# Changing a nanobody against a BACK domain-containing protein

The target is a BACK domain-containing protein from Sulfolobaceae, or possibly one domain of it.

Target sequence: MELCQRCNKREAKYIVGGRRLCETCARDEIVKRVRKEIHNSKMFSFKDKVVIIVPDNLNQLAEILSQIVGKACYTCKLQIDKVNIKTEINTDSNINDYIWKIIMYSKSLADYKVKILPFPSNFFLAYLLYSVSTKDYSYINYVTSYKLLSDGTRFFIPLYSISLLELNAFGEIKEISFNDEIFDAIFRWVNTQLAENYELFHTFIASTSLFNSARCKSCDAFIESGEYCARCKRTLTSPFPPY

Starting nanobody (VHH, 126 residues): QVQLQESGGGLVQPGGSLRLSCAASGFPFGHFNMYWVRQAPEKGLEWVSTITAIEDKTYYKDSVKGRFTVSRDNAKNTLYLQMNSLKPEDAAQYYCAKIDYSNYDPGKVTLESLYRGQGTQVTVSS

Structure prediction before any mutation:
Amino acid sequence: MELCQRCNKREAKYIVGGRRLCETCARDEIVKRVRKEIHNSKMFSFKDKVVIIVPDNLNQLAEILSQIVGKACYTCKLQIDKVNIKTEINTDSNINDYIWKIIMYSKSLADYKVKILPFPSNFFLAYLLYSVSTKDYSYINYVTSYKLLSDGTRFFIPLYSISLLELNAFGEIKEISFNDEIFDAIFRWVNTQLAENYELFHTFIASTSLFNSARCKSCDAFIESGEYCARCKRTLTSPFPPY
Amino acid sequence: QVQLQESGGGLVQPGGSLRLSCAASGFPFGHFNMYWVRQAPEKGLEWVSTITAIEDKTYYKDSVKGRFTVSRDNAKNTLYLQMNSLKPEDAAQYYCAKIDYSNYDPGKVTLESLYRGQGTQVTVSS
């Protein structure tokens, strides 16, 4: 039996920050990280109305996230709602379309001050590698804890630097699939790597600051030129439904 | 929450004119395409007009082209439909609409997938 590396009192059961911790200390470390992000970004005010965006493949993470945010800012007395989004990827779409849908839906929720996204570090590391392999860097600038769009839409991504391995302190996390074959293969590999090499995420996250390109005025995607990315332009300049 | 409130409908003679308005709230109005759709009694939804978020491009169903004009005022979060030379076949419940991204399927886009307001009735009678 190995003792918790923080309290030295209870059995170590989880890995957080490269340390083996008991459940209580593991959960507390994660809550502390999120509390620090909330304070540094000045994310919330007293009794703010906020919403967790729940993609259908991330229900479990959204529930864990709700617990973490509630504990991290319990004195804020937030009004925290959850809304579901259907994120099915078909044969003509990929992970960038998945992200685009979430952004567009979040923009429509103007009654909420903050839109909270349940993506862990595993997702962002996988997205970085996916971007390199496909040469499509559209949403690499979403590798951050918070983001403000030009229309006032505010995102908070409290789990962006917290791994699925670390989140096991809040309950065993079932396998996640995005139904993008390339992305899912990278995501499974990343899940293995972050379990074995905690520092990998921090190494890659530093590289996102090297991207300095024009931004889509609608979804903030990186673009080569102009005012709007291809997805927004195709959708927001064409007649629907046919015609 | 997204809200769309149509107004300006009423009874008009053939050849007459009406201007419909749609007050929008709960979303950044200028960043979304806006649509007019209509439904006559015992008929399905019919697309009427579109104004795009980018460049304010306008599109019309062939049967209303030249008679109807869609416009928007992003400062007032208001969508308009100017309807001139009205015909009996234009009588319908008119809805202001936008894409509902919570259930959006880019491979299949339907009028039923649009978020609509309550509508405003347009009646054209001799």

The target site includes a helix spanning Trp100 to Ser108, neighboring Lys86 and Asp151, and the C-terminal stretch from Tyr228 onward. Numbering is sequential along each chain, not an antibody scheme.

All structures and binding outcomes here are computed, and none has been checked by measurement. Each variant changes the reference, the best binder so far, and replaces it only if predicted to bind better.

1. Problem: Does the Tyr104 to Phe variant hold the target as well as before? Solution: No, it is predicted to hold less well. Either CDR3 ring rests on target Trp100, but binder Ala53 loses its backbone hydrogen bond to target Leu236 while new packing appears elsewhere. The local contacts do not explain the decline.

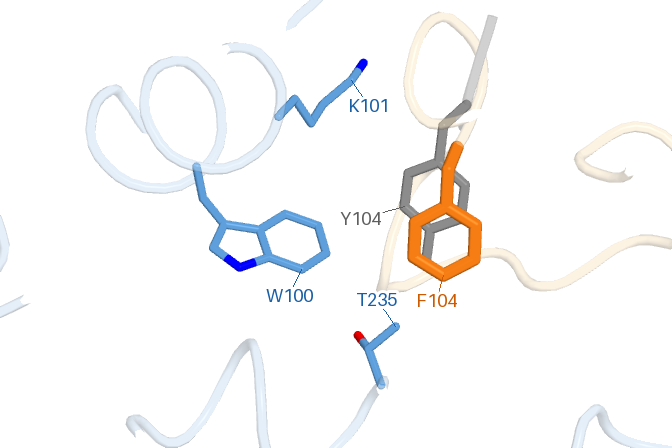
Tyr104 to Phe beside target Trp100, Lys101 and Thr235, with the old side chain gray, the new one orange and target residues blue. Only one of the repeated predictions is pictured each time, with dashes for its possible hydrogen bonds; a bond that most other predictions lack is treated as absent in the text.

2. Problem: Could Tyr101 to Lys cost the binder some grip? Solution: Yes, the predicted grip loosens sharply. This CDR3 tyrosine lies against target Trp100, Met104 and Tyr105, a largely nonpolar patch that probably suits a ring better than a charge. The variant cannot be placed reliably, so its contacts are unknown.

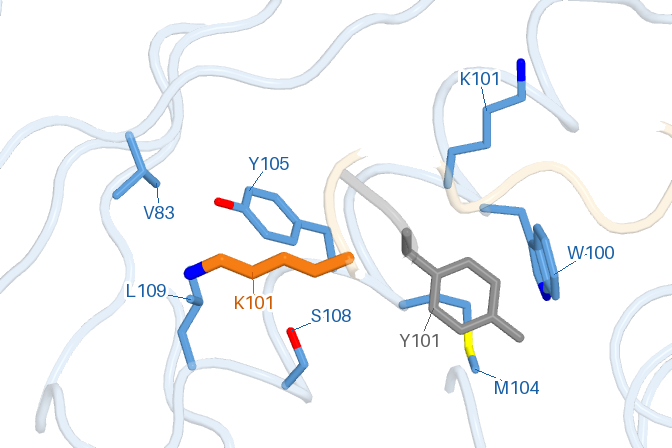
Tyr101 to Lys, overlaid on the reference pose, near target Trp100, Met104 and Tyr105.

3. Problem: Does combining His31 to Tyr with Asn103 to Pro weaken the interaction? Solution: Yes, the prediction is much weaker. In the reference, CDR1 His31 meets target Asp151 and CDR3 Asn103 meets target Lys86. No dependable arrangement emerges for the variant. Proline may distort CDR3, but either change could be responsible.

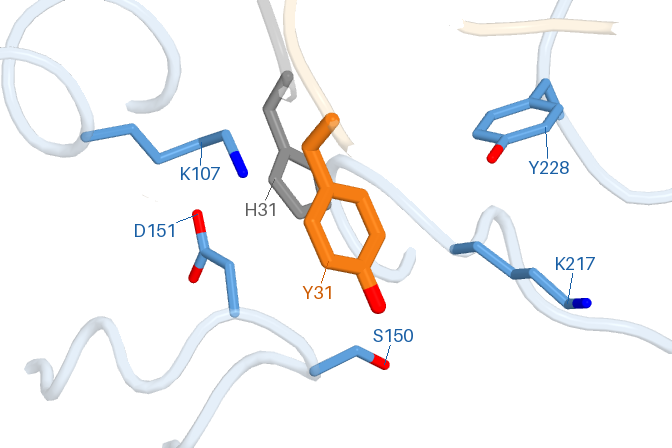
His31 to Tyr near target Lys107 and Asp151.

4. Problem: With Tyr35 to Asn and Tyr59 to His, is the binder stronger or weaker? Solution: Neither; predicted binding is comparable. CDR1 Asn35 loses most of the contact with target Phe240. CDR2 His59 stays against target Pro239 but gives up a hydrogen bond to the target's Thr237 backbone. New contacts, including binder Ile99 against Phe240, may compensate.

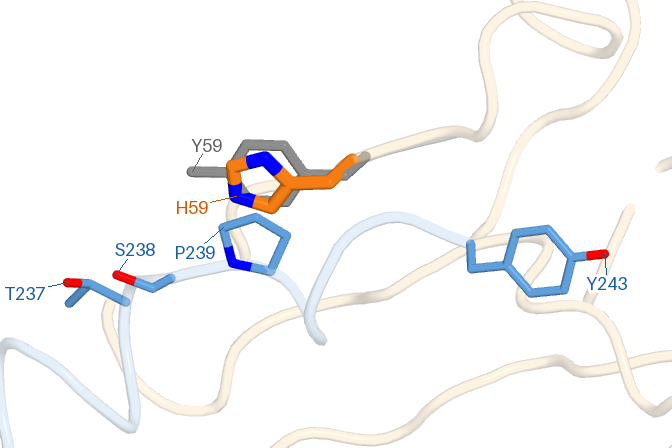
Tyr59 to His beside target Thr237 and Pro239.

5. Problem: Is binding preserved, improved or reduced after Phe27 to His and Val109 to Pro? Solution: Improved in the prediction, and both changes enter the reference. CDR3 Pro109 reaches target Phe240, whereas valine has no lasting contact. CDR1 His27 leaves target Ser108 and only grazes Ala110. Proline's ring suits aromatic faces and may supply the gain, though this pair cannot establish that.

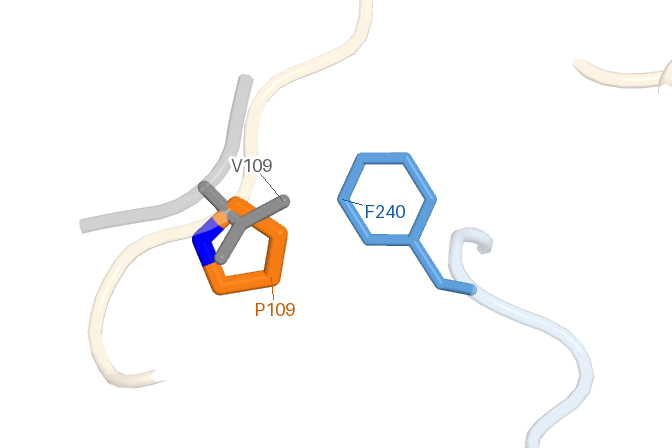
Val109 to Pro beside target Phe240.

6. Problem: On this new reference, does Tyr104 to Phe belong under stronger, weaker or no change? Solution: No change in predicted binding. Phenylalanine stays on target Trp100, trading contact with target Thr235 for a hydrogen bond from its backbone to target Lys101. Compared with variant 1, this suggests the hydroxyl's value depends on the surrounding design.

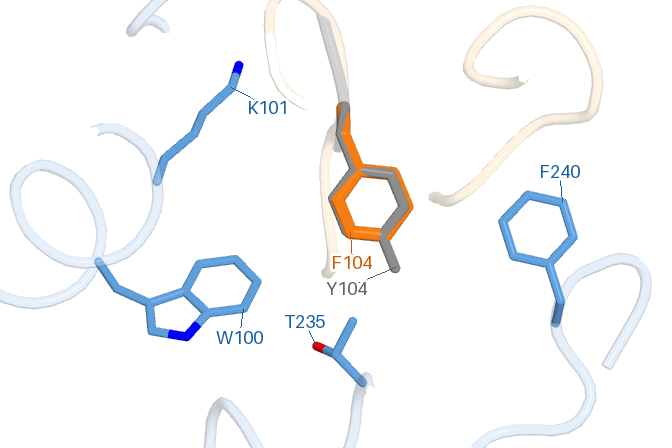
Tyr104 to Phe among target Trp100, Lys101, Thr235 and Phe240.

7. Problem: With Thr52 to Gln and Ile54 to Leu, does the binder hold on as well? Solution: No, its predicted hold is far poorer. In CDR2, Gln52 adds a hydrogen bond to the target's Thr237 backbone, but binder positions 53 and 54 both lose backbone bonds to target Leu236. The new side chains may disturb that close pairing.

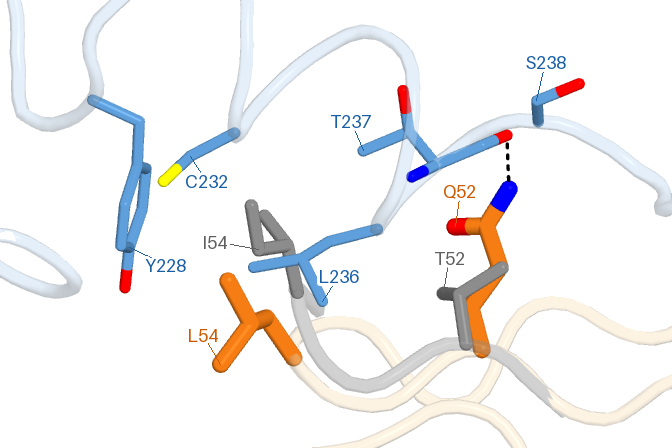
Thr52 to Gln and Ile54 to Leu near target Tyr228, Leu236 and Thr237.

8. Problem: Could His31 to Asn loosen the grip? Solution: No, the modelled grip stays about the same. Histidine leans on target Asp151, whereas asparagine hydrogen bonds to it, apparently an even exchange beside this acidic residue. The reference keeps histidine.

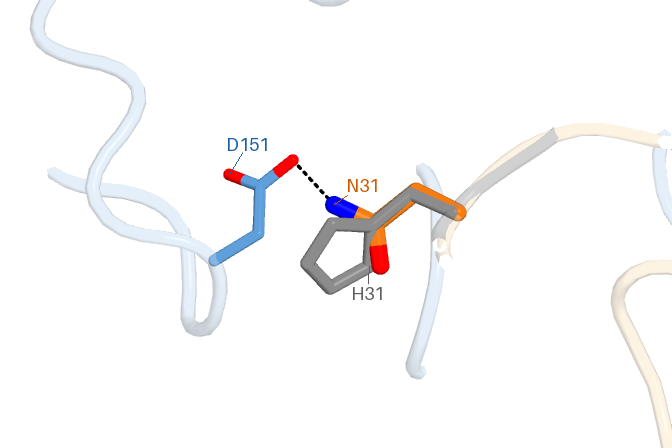
His31 to Asn beside target Asp151.

9. Problem: Do Thr52 to Val and Ile54 to Val weaken the interaction? Solution: Yes, the predicted loss is large. Both valines preserve their predecessors' contacts, yet binder Ala53 between them loses its packing and backbone bond with target Leu236. As in variant 7, the loop's fit seems sensitive, though neither change is tested alone.

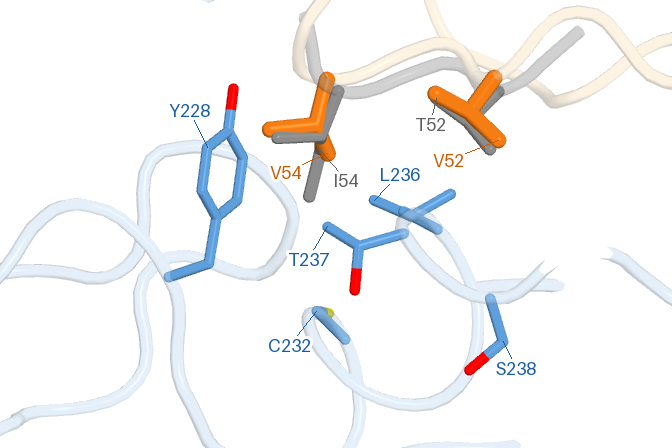
Thr52 to Val and Ile54 to Val near target Tyr228, Leu236 and Thr237.

10. Problem: Would Pro28 to Thr with Leu111 to Ile make a stronger or weaker binder? Solution: Stronger, by prediction, and both are carried forward. CDR1 Thr28 forms a backbone hydrogen bond with target Lys107, plausibly using the amide hydrogen that proline lacks. Binder Gly26 also regains a backbone bond to target Ala110. CDR3 position 111 only brushes the target before and after, though its contribution cannot be excluded.

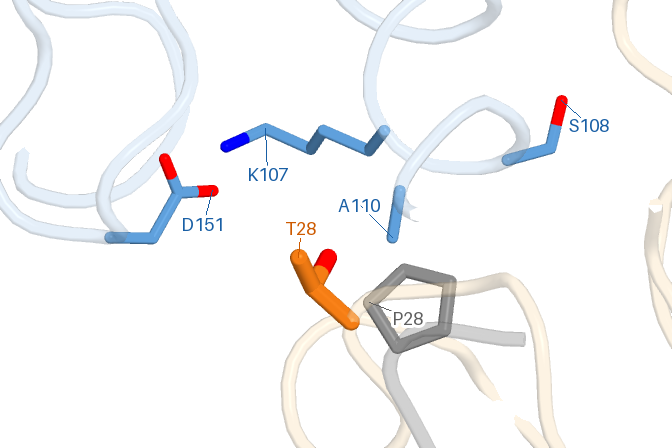
Pro28 to Thr near target Lys107, Ser108, Ala110 and Asp151.

11. Problem: Does Tyr35 to Leu preserve, improve or reduce binding? Solution: Predicted binding is preserved, and the reference stands. Leucine only skims target Phe240, but binder Ile99 and Tyr104 now meet that ring, perhaps covering for the missing tyrosine.

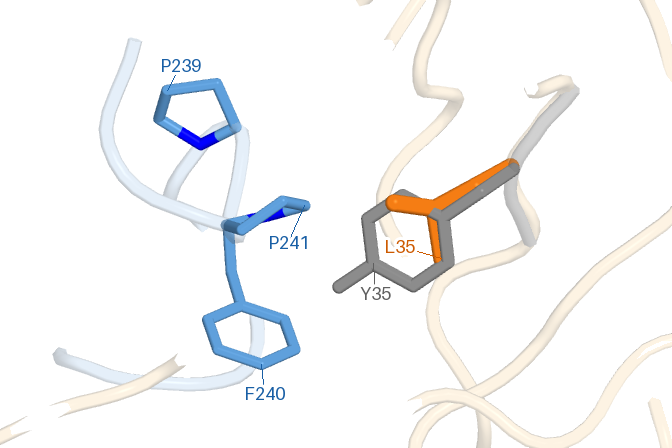
Tyr35 to Leu beside target Pro239, Phe240 and Pro241.

12. Problem: Which bin fits Tyr35 to Lys with Thr110 to Leu: stronger, weaker or no change? Solution: A much weaker predicted binder. Both positions leave target Phe240 for Thr235, with Lys35 hydrogen bonding to its backbone and CDR3 Leu110 resting against it. The binder shifts, losing bonds to target Ala110 and Asp111. Since position 35 tolerates asparagine and leucine, the added charge or the bulkier Leu110 may be responsible.

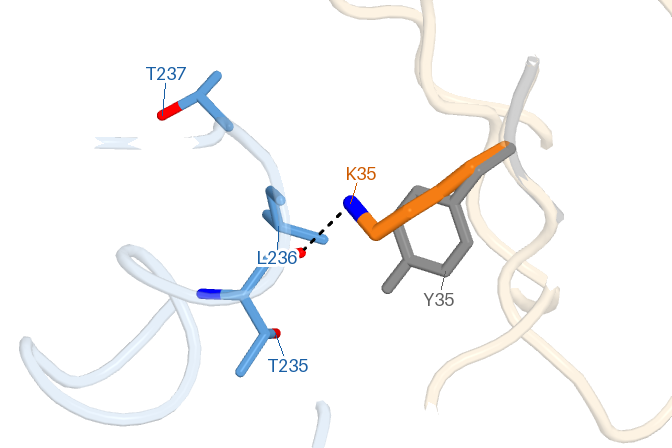
Tyr35 to Lys near target Thr235, Leu236 and Thr237, with the reference overlaid on the new pose.

13. Problem: Does the Ser102 to Thr variant hold on as well as the reference? Solution: No, it is expected to hold far less well. Both CDR3 residues touch target Tyr105, but threonine loses the backbone hydrogen bond with target Lys86. Its extra methyl group probably hinders the close approach of the two backbones.

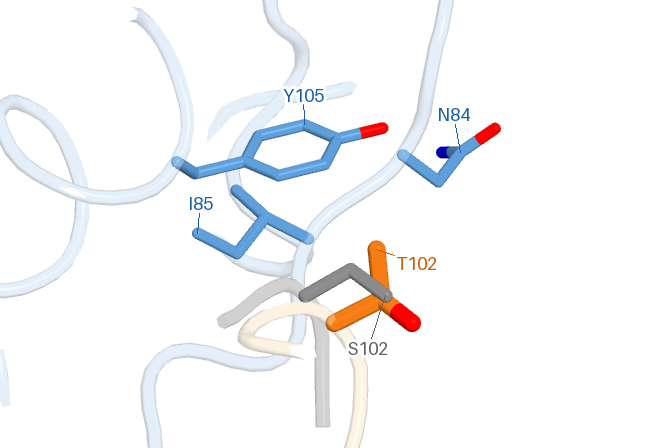
Ser102 to Thr near target Asn84, Ile85 and Tyr105.

14. Problem: Could Ile99 to Asn with Tyr101 to Trp cost some grip? Solution: Yes, the computed grip loosens greatly. Tryptophan retains tyrosine's partners, while Asn99 loses a faint contact with target Thr235. Nearby in CDR3, Ser102 and Tyr104 lose their hydrogen bonds to target Lys86 and Lys101. Either the larger ring or the polar asparagine could be unsettling the loop.

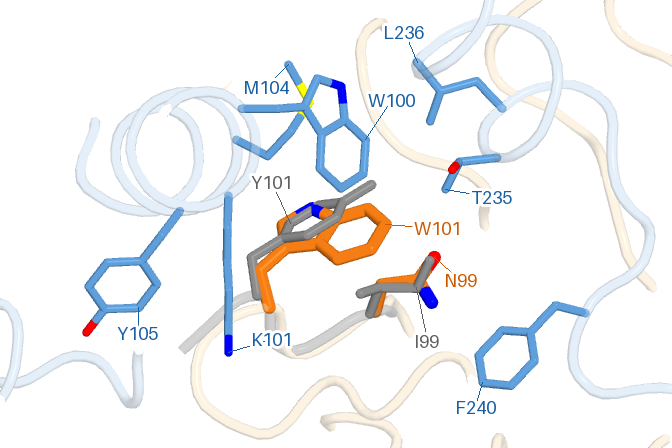
Ile99 to Asn and Tyr101 to Trp near target Trp100, Met104, Tyr105 and Thr235.

15. Problem: Does His27 to Phe weaken the interaction? Solution: No, the predicted interaction tightens, and phenylalanine returns to the reference. Both rings contact target Ser108, but binder Lys98 now hydrogen bonds to that serine, and binder Tyr59 regains its bond to target Thr237. The less polar ring may seat CDR1 better, which also points toward Pro109 as the useful change in variant 5.

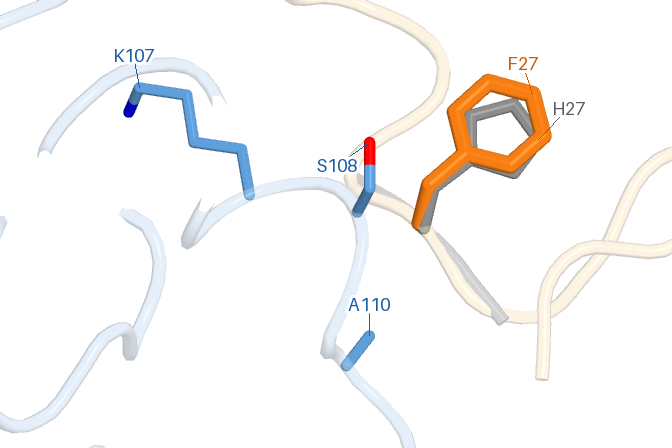
His27 to Phe beside target Lys107, Ser108 and Ala110.

16. Problem: Would Thr28 to Leu give a stronger or weaker binder? Solution: Stronger in the prediction, so it becomes the reference. Leucine keeps the backbone bond with target Lys107 and the contact with target Asp151, and adds packing against Lys107. Its longer nonpolar side chain probably suits the lysine's hydrocarbon stem.

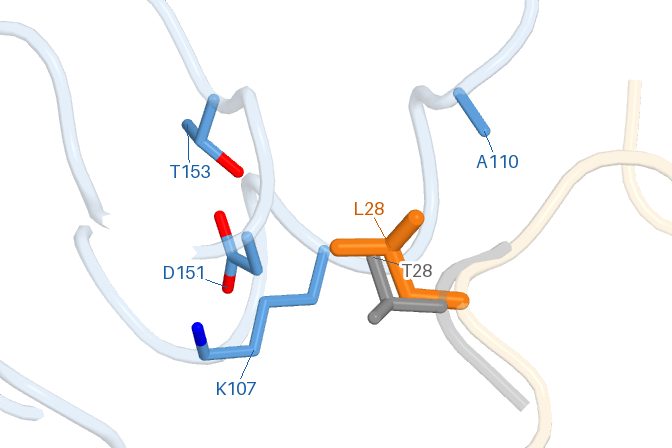
Thr28 to Leu near target Lys107, Asp151 and Thr153.

Variant 16 is the best design overall, predicted to bind far better than the start. Its net changes are Pro28 to Leu, Val109 to Pro and Leu111 to Ile.

Final sequence: QVQLQESGGGLVQPGGSLRLSCAASGFLFGHFNMYWVRQAPEKGLEWVSTITAIEDKTYYKDSVKGRFTVSRDNAKNTLYLQMNSLKPEDAAQYYCAKIDYSNYDPGKPTIESLYRGQGTQVTVSS

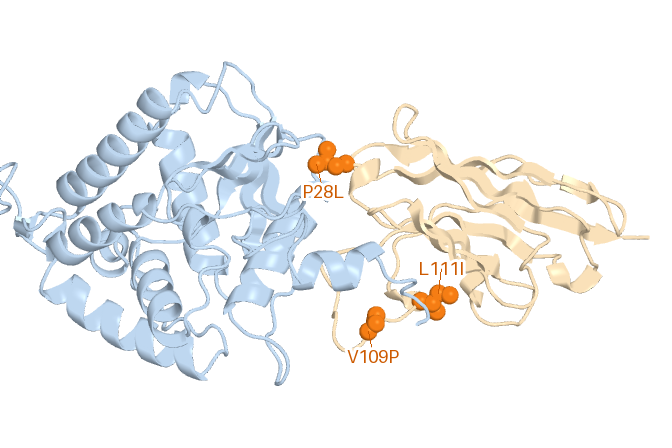
The final complex, with the target pale blue, the binder pale orange and side chains that differ from the start as orange spheres.

Around target Lys107 and Ser108, the predictions favor a binder with phenylalanine at 27 and a residue such as leucine at 28, offering both a backbone amide and nonpolar reach. Along target Trp100, Met104 and Tyr105, they favor aromatic Tyr101 followed by small Ser102, whose backbone pairs with target Lys86. At the target's C-terminal stretch, they favor keeping binder Thr52, Ala53 and Ile54 together against Leu236 and Thr237, and probably nonpolar cover, such as Pro109, for target Phe240.

Binder positions 31 and 35 accept some neutral replacements, and 104 accepts phenylalanine in one of two backgrounds. The predictions argue against lysine at 101, branching at 102 and changing 52 and 54 together. They also disfavor the pairs Tyr31 with Pro103, Lys35 with Leu110, and Asn99 with Trp101, without singling out either member.